How does a binder grip a surface crowded with arginines, whose side chains pair a positive tip with a long, greasy stem? That is the problem posed by this site on an HTH MarR-type domain-containing protein from Actinomycetes. Structures and effects on binding are all computed here, and none is measured in an experiment.

Target: MDDEAIQGSGGQAPPGTFEAELTDALVGIQRLIRRRLRGGLAGPRLRGAEVELLRLVESRPGIGVSEAAKELHLASNSVSTLVNQLVRDAYLIRETDPADRRAARLRLTGAAKKRLADWHRRRADLVGRQLSRLDEADRDALHAALPALRRLAGRLREDIEEPVSAQAGATAAPEAPWTEDTPS

Starting nanobody: QVQLQESGGGLVQAGGSLRLSCAASERIDRLNAMGWFRQGPGKEREFAAAIEPLTGITYYADSVKGRFTISRDNDKNTVYLQMNSLKPDDTAVYYCAADDFGEGGQHWDSEDYDYWGQGTQVTVSS

Predicted starting complex, target first:
């Protein structure tokens, strides 16, 4: 019985199919990781969109607001709002383009780079501890599946009006690493 | 700890309008998302609408798109749900929810929200 309602309503794929089982596994793993990392420790919490902007700037230092908006599928004024907040929090530097004073180029601060690295480390440690408790066959199966999962993610990205950037997926872009291990 | 208080529910005739409010105990522009979920009689709780308070980006369930509008007032730490063209099927307890954890959450998934109000009843008579 399909109980799918609408986009974003928590609908589920049909039970028992490979598609349903794969979807449940991916969403469930992400939710469990999030829950284990929820309840953050000291420091300002970053919103999901802020983390995505920081990762984009990390991979493409000097990117402008207009181009970042296209990459993130956001309106330019939404990206400007995010940039303003991140500059206030000392995570971004906005530089004036010498050729066009109305254009801004974005670079990470050292604090932002450290924050992203700390987040990645915390998540990798959590997942790594659980992977070490799996038997070798299960770890090998997960490792072998990574290229297919990356290709699936690429196909999903192509269904959006903006094409998948050829370079955006080349970096192993981790999530923000600032949350604490408080149970959710 | 975010505390949420809904208000604005009530009885309305089909075709009518209501506006729900959800006041938060702290700055909402620090939250990743705020949303409205609803639970009709004998049904599972389902997503209605969500907003990212900093940017104003909104999300809607297909069943309410075009009829409901979510908005926020960051100065009052309040999110609103304007519900127009109400139908008997909109009868439900409406819950406000907040997600203060950044990356990885899906705004339409109730399990990604940590903080919930007590709910406010909306009843649409035919």
């Amino acid at each position: 019985m399909d109980d799918e309602a609408i986009q974003g309503s928590g609908g589920q794929a049909p039970p028992g199919t490979f598609e349903a089982e794969l979807t449940d596994a991916l969403v469930g793993i992400q939710r469990l990781i999030r829950r284990r990392l929820r309840g953050g420790l000291a420091g300002p919490r970053l919103r999901g969109a802020e983390v995505e902007l920081l990762r984009l700037v990390e991979s493409r230092p000097g990117i402008g607001v207009s181009e970042a908006a296209k990459e993130l599928h956001l309106a330019s004024n939404s990206v400007s709002t995010l940039v303003n907040q991140l500059v206030r929090d000392a995570y971004l530097i906005r530089e004036t383009d010498p050729a066009d004073r109305r254009a801004a180029r974005l670079r990470l601060t050292g604090a932002a780079k450290k924050r992203l690295a700390d987040w990645h480390r915390r998540r990798a440690d959590l997942v790594g501890r659980q992977l070490s408790r799996l038997d070798e066959a299960d770890r090998d199966a997960l490792h072998a599946a990574l290229p297919a999962l990356r290709r699936l993610a690429g196909r999903l990205r192509e269904d959006i009006e903006e094409p998948v950037s050829a370079q955006a997926g080349a970096t192993a872009a981790p999530e923000a690493p600032w949350t604490e291990d408080t149970p959710s | 700890q975010v505390q949420l208080q809904e208000s604005g529910g009530g009885l309305v005739q089909a075709g009518g309008s209501l506006r729900l409010s959800c006041a938060a105990s702290e700055r909402i522009d620090r939250l990743n998302a705020m949303g409205w979920f609803r639970q009709g009689p004998g049904k599972e709780r389902e997503f209605a609408a969500a907003i990212e308070p900093l940017t104003g980006i909104t999300y809607y369930a297909d069943s309410v798109k075009g009829r409901f509008t979510i908005s926020r007032d960051n100065d009052k730490n309040t999110v609103y749900l304007q519900m127009n063209s109400l139908k008997p099927d909109d009868t439900a307890v409406y819950y406000c929810a907040a997600d203060d954890f950044g990356e990885g959450g899906q705004h339409w998934d109730s399990e990604d929200y940590d903080y919930w109000g007590q709910g406010t009843q909306v009843t649409v008579s035919s």

Numbering runs sequentially along each chain, not by an antibody scheme. Each step makes substitutions in the binder and is compared with the template, the best design so far.

## Step 1: Positions 105 and 112

In CDR3, Gly105 grazes target Gln30 and Arg34, while Asp112 forms salt bridges with target Arg31 and Arg34. What does Gly105Arg + Asp112Gln do?

Predicted affinity rises sharply, and this becomes the template. Arg105 lies against target Gly48, Ala49 and Glu52, forming a salt bridge with the glutamate. Gln112 packs against and hydrogen-bonds to Arg34, while binder Glu103 loses its bridge to target Arg55. The new charge pair may help, but neither substitution is tested alone.

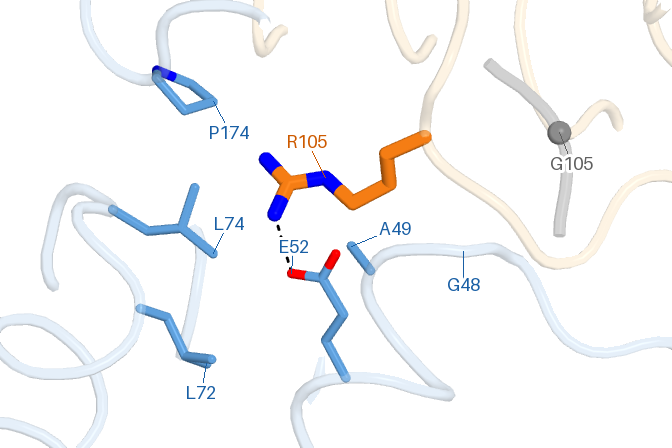
Gly105Arg near target Gly48, Ala49 and Glu52, with the old binder overlaid on the new pose: old side chain gray, new orange, target blue. Only one of the repeated predictions is pictured each time, with dashes for its possible hydrogen bonds; the text goes by what most predictions agree on, which may be fewer bonds.

## Step 2: Position 59

Tyr59 in CDR2 has no consistent contact with the target. Does Tyr59Phe matter?

It is predicted to stabilize the complex and is kept. The binder shifts, bringing Phe59 and its own Trp108 against target Trp178, though binder Glu111 loses its salt bridge to target Arg31. Dropping the hydroxyl may ease aromatic packing.

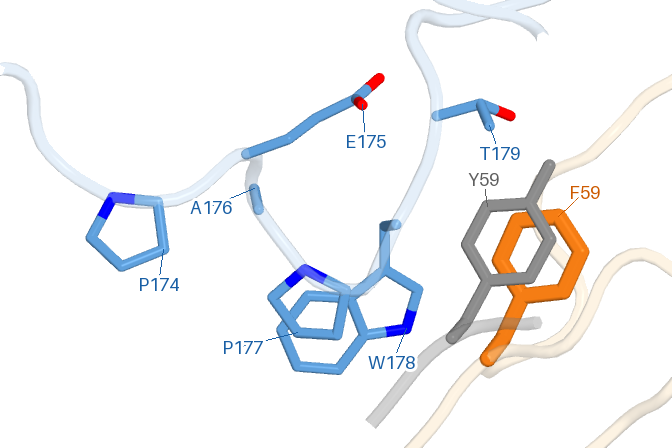
Tyr59Phe beside the target stretch from Pro174 to Thr179.

## Step 3: Position 114

Asp114 in CDR3 forms a salt bridge with target Arg38. How does Asp114Gln fare?

Predicted affinity is higher, so Gln114 joins the template. It rests against Arg38, while binder Phe101 gains packing with target Arg34 and Trp119, and the Gly102 backbone hydrogen-bonds to Arg34. Better seating of the loop apparently outweighs the lost charge pair.

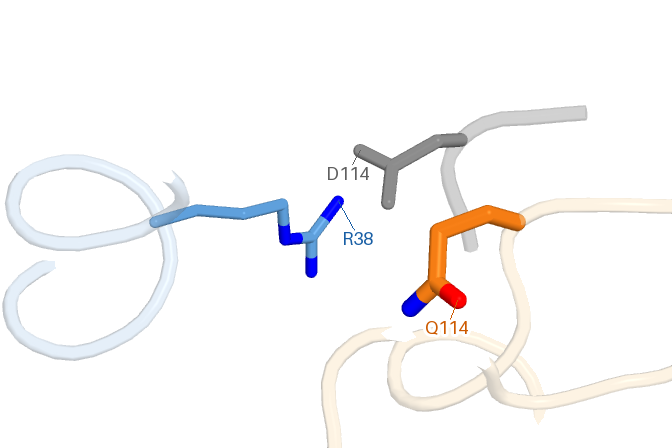
Asp114Gln with target Arg38.

## Step 4: Positions 32 and 99

Asn32 in CDR1 leans on target Arg47 and hydrogen-bonds to the target's Gly48 backbone. Asp99 in CDR3 forms a salt bridge with target Arg34. What follows from Asn32Gln + Asp99Asn?

The variant is far less likely to bind, by the model, and is dropped. No reliable binding arrangement emerges. A longer amide might miss the backbone, and a neutral one cannot form a salt bridge, but their effects cannot be separated.

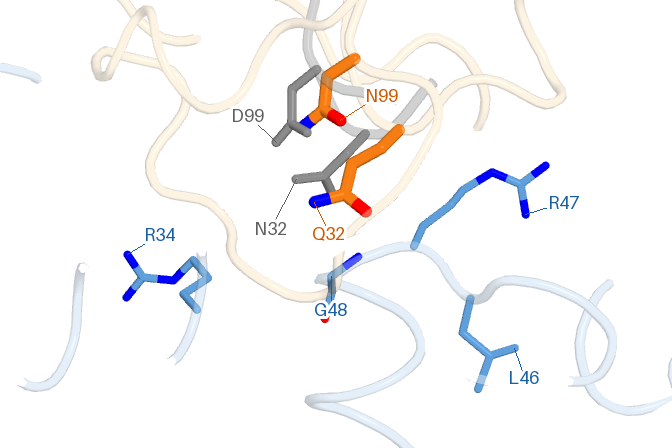
Asn32Gln + Asp99Asn with target Arg34, Leu46, Arg47 and Gly48.

## Step 5: Positions 32 and 101

Asn32 contacts target Arg47 and Gly48, and Phe101 in CDR3 nestles among target Arg34, Leu37, Arg38, Arg45 and Trp119. What about Asn32Asp + Phe101Tyr?

Predicted affinity falls, and the template stands. Asp32 preserves both contacts. Tyr101 keeps Arg34 and Arg38 and reaches target Leu41, but leaves Leu37, Arg45 and Trp119, and the neighboring hydrogen bonds rearrange. The hydroxyl may displace the ring, though Asp32 could also contribute.

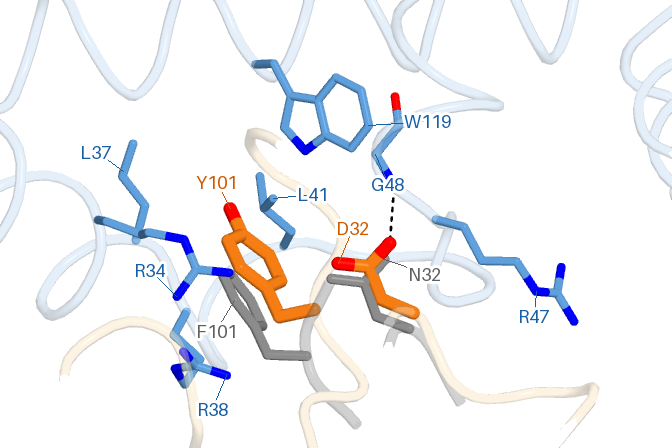
Asn32Asp + Phe101Tyr with target Arg34, Leu37, Arg38, Arg47, Gly48 and Trp119.

## Step 6: Position 102

Gly102 hydrogen-bonds to target Arg34 through its backbone. What is the effect of Gly102Tyr?

It is computed to be strongly unfavorable and is discarded. Tyr102 reaches target Leu41, Leu46, Val51 and Trp119, but binder Phe101 loses target Arg45, and binder Glu103 trades its hydrogen bonds with Leu46 for other partners. The bulky ring seems to force the loop out of place.

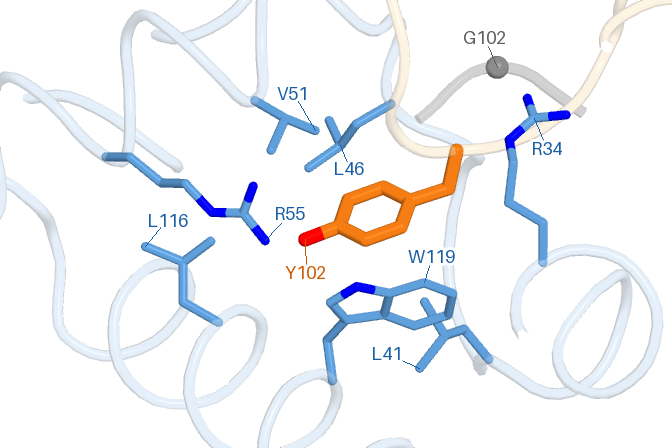
Gly102Tyr among target Arg34, Leu41, Leu46, Val51 and Trp119.

## Step 7: Position 30

Arg30 in CDR1 only brushes target Arg47. Does Arg30Lys make a difference?

Predicted affinity is essentially unchanged, and the template keeps arginine. Lys30 is just as peripheral and carries the same charge, which probably explains the tie.

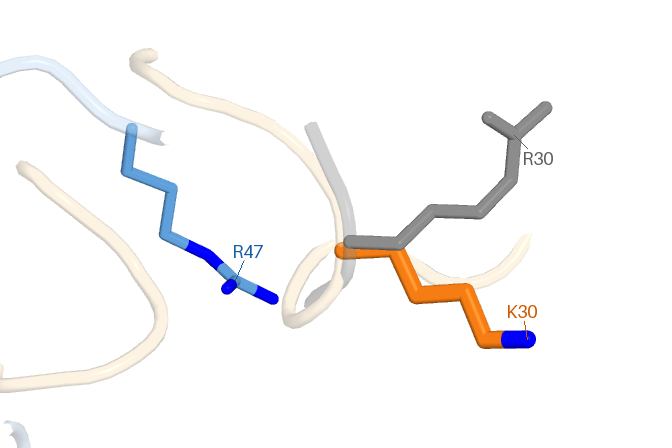
Arg30Lys near target Arg47.

## Step 8: Positions 30 and 99

Arg30 skims target Arg47, and Asp99 pairs with target Arg34. How does the complex respond to Arg30Tyr + Asp99Asn?

The pair is predicted to destabilize it greatly and is set aside. Tyr30 stays marginal, while Asn99 has no steady partner. Binder Phe101 loses target Arg34 and Trp119, and Gly102 loses its hydrogen bond. The missing charge at 99 is the likelier cause, although Asp99Asn is never tested alone.

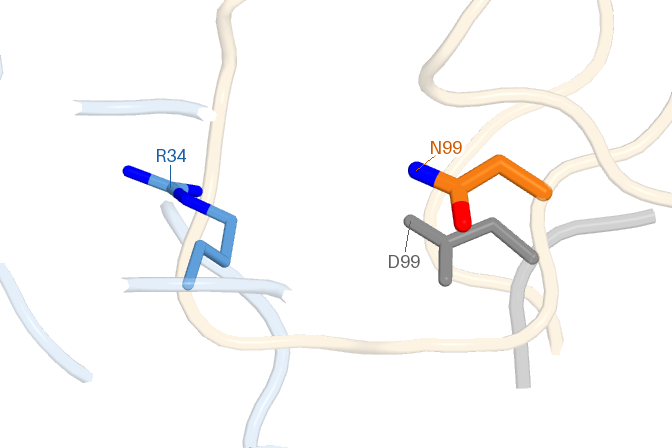
Asp99Asn with target Arg34.

## Step 9: Position 101

Phe101 touches target Leu37, Trp119 and three arginines. What happens with Phe101Glu?

Predicted affinity is lower, so phenylalanine stays. Glu101 retains only its packing against target Arg38, and binder Asp99 and Gly102 let go of target Arg34. Despite the positive surroundings, this spot appears to favor a nonpolar ring that can lie along arginine stems.

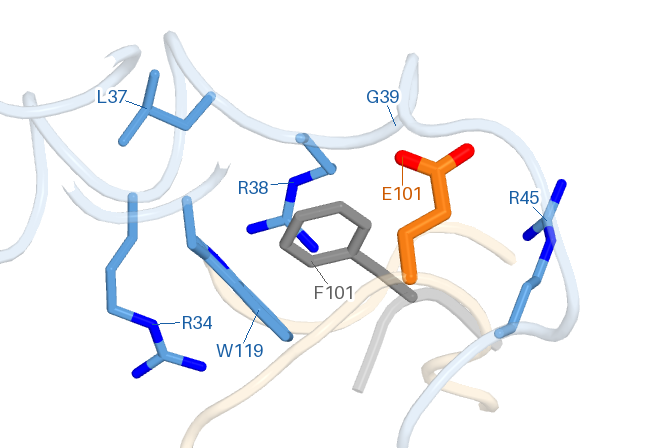
Phe101Glu with target Arg34, Leu37, Arg38, Arg45 and Trp119.

## Step 10: Position 32

Asn32 rests on target Arg47 and bonds to the backbone of target Gly48. What does Asn32Leu bring?

The design is much less likely to bind, by the model, which cannot place it with confidence, so asparagine remains. Leucine is similar in size but its side chain cannot hydrogen-bond. Together with the glutamine variant, this suggests a need for a short polar group.

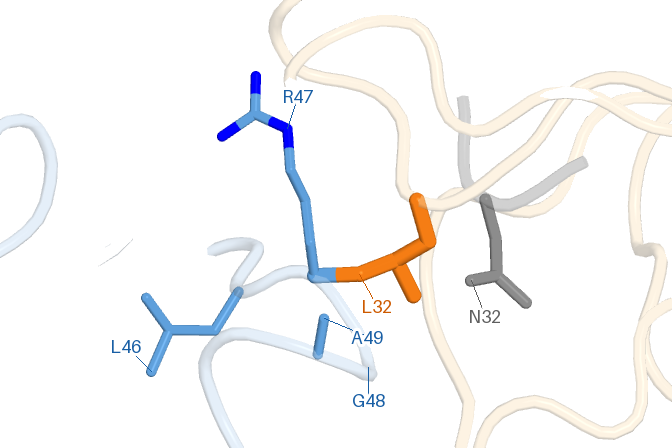
Asn32Leu beside target Leu46, Arg47, Gly48 and Ala49.

## Step 11: Position 104

Gly104 in CDR3 makes only glancing contact with target Gly48. How does Gly104Leu turn out?

It is computed to be favorable and enters the template. Leu104 settles against target Gln30 and Arg34, and the adjusted pose brings binder Ile57 onto target Leu74. Leucine probably covers the nonpolar parts of those long side chains, which glycine cannot do.

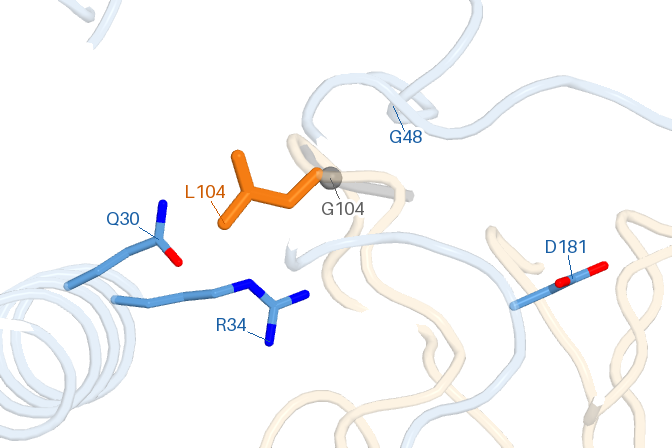
Gly104Leu with target Gln30, Arg34 and Gly48.

## Step 12: Position 103

Glu103 shares a backbone hydrogen bond with target Leu46, forms a salt bridge with target Arg115 and lies against target Trp119. What comes of Glu103Val?

Predicted affinity falls steeply, and the substitution is not kept. Val103 packs only against target Val51, and binder Gly102 loses its bond to target Arg34. Valine lacks both the reach and the charge that seem to secure this part of the loop.

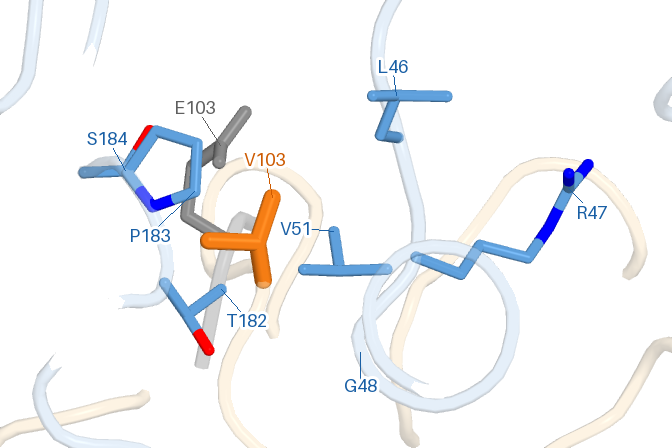
Glu103Val near target Leu46, Arg47, Gly48 and Val51.

## Step 13: Position 109

Asp109 in CDR3 forms a salt bridge with target Arg31. What does Asp109Thr do?

It is predicted to destabilize the complex, so the template is unchanged. Thr109 finds no lasting contact. Unlike at position 114, nothing appears to compensate for the lost charge pair.

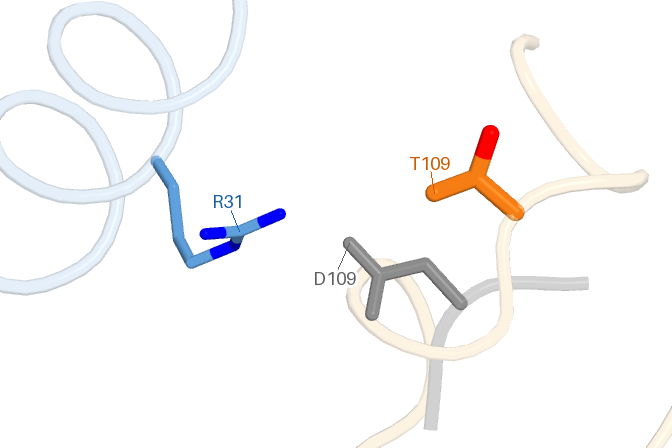
Asp109Thr with target Arg31.

## Step 14: Positions 103 and 104

Glu103 engages target Leu46, Arg115 and Trp119, while Leu104 covers target Gln30 and Arg34. What is the result of Glu103Asp + Leu104Ile?

Predicted affinity is far lower, and neither is adopted. Asp103 keeps Trp119 but pairs with Arg34 instead of Arg115, and Ile104 loses Gln30. In CDR2, Thr55 and Ile57 lose target Thr81 and Leu74, respectively. Either the shorter acid or the altered branching could be repositioning the binder.

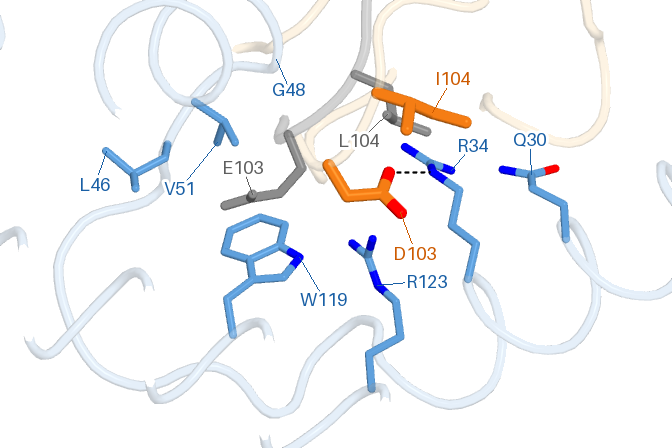
Glu103Asp + Leu104Ile with target Gln30, Arg34, Leu46 and Trp119.

## Step 15: Positions 32 and 54

Asn32 contacts target Arg47 and Gly48, and Leu54 in CDR2 sits against target Arg47, Thr81 and Gln85. How does Asn32Asp + Leu54Phe compare?

The combination is computed to be highly unfavorable and is left out. The pose shifts, yet both residues keep the same partners, so the contacts do not explain the result.

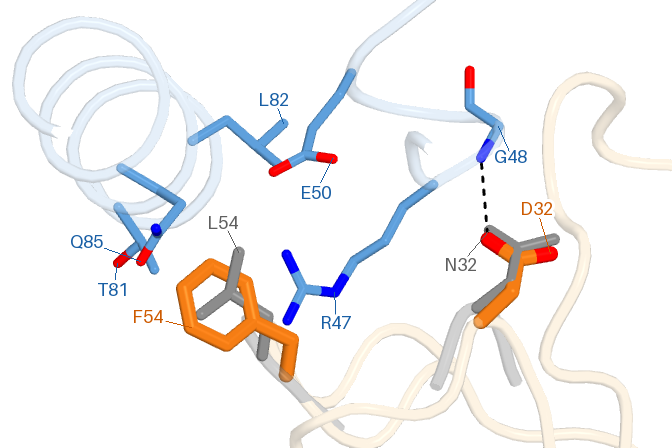
Asn32Asp + Leu54Phe with target Arg47, Gly48, Thr81 and Gln85.

## What the target wants

The best design comes from step 11 and carries Tyr59Phe + Gly104Leu + Gly105Arg + Asp112Gln + Asp114Gln. Its predicted affinity is far higher than that of the starting nanobody.

Final sequence: QVQLQESGGGLVQAGGSLRLSCAASERIDRLNAMGWFRQGPGKEREFAAAIEPLTGITFYADSVKGRFTISRDNDKNTVYLQMNSLKPDDTAVYYCAADDFGELRQHWDSEQYQYWGQGTQVTVSS

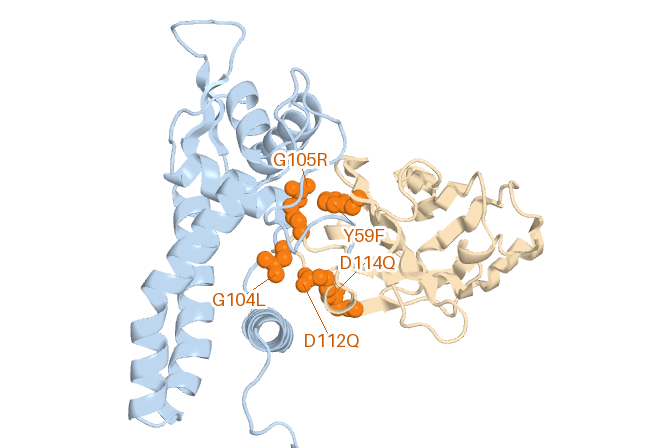
The final complex, with the target pale blue, the binder pale orange and the substituted side chains as orange spheres.

The predictions favor a CDR3 that meets the target's arginines with both packing and well-placed charge. Binder Phe101 and Leu104 supply nonpolar surface around target Arg34, with glycine between them at 102. Acids at binder positions 99, 103 and 109 pair with target Arg34, Arg115 and Arg31, while binder Arg105 meets target Glu52. Neutral glutamines serve at 112 and 114.

Outside CDR3, the model favors the short, polar Asn32 against the target's Gly48 backbone and Leu54 beside target Arg47. It also prefers phenylalanine at 59, although that residue's contact with target Trp178 is not evident in the final complex.

The predictions argue against a large ring at 102, a polar replacement at 101, a nonpolar or longer side chain at 32, and shortening or removing the acid at 103. They also caution against neutralizing 109 and probably 99.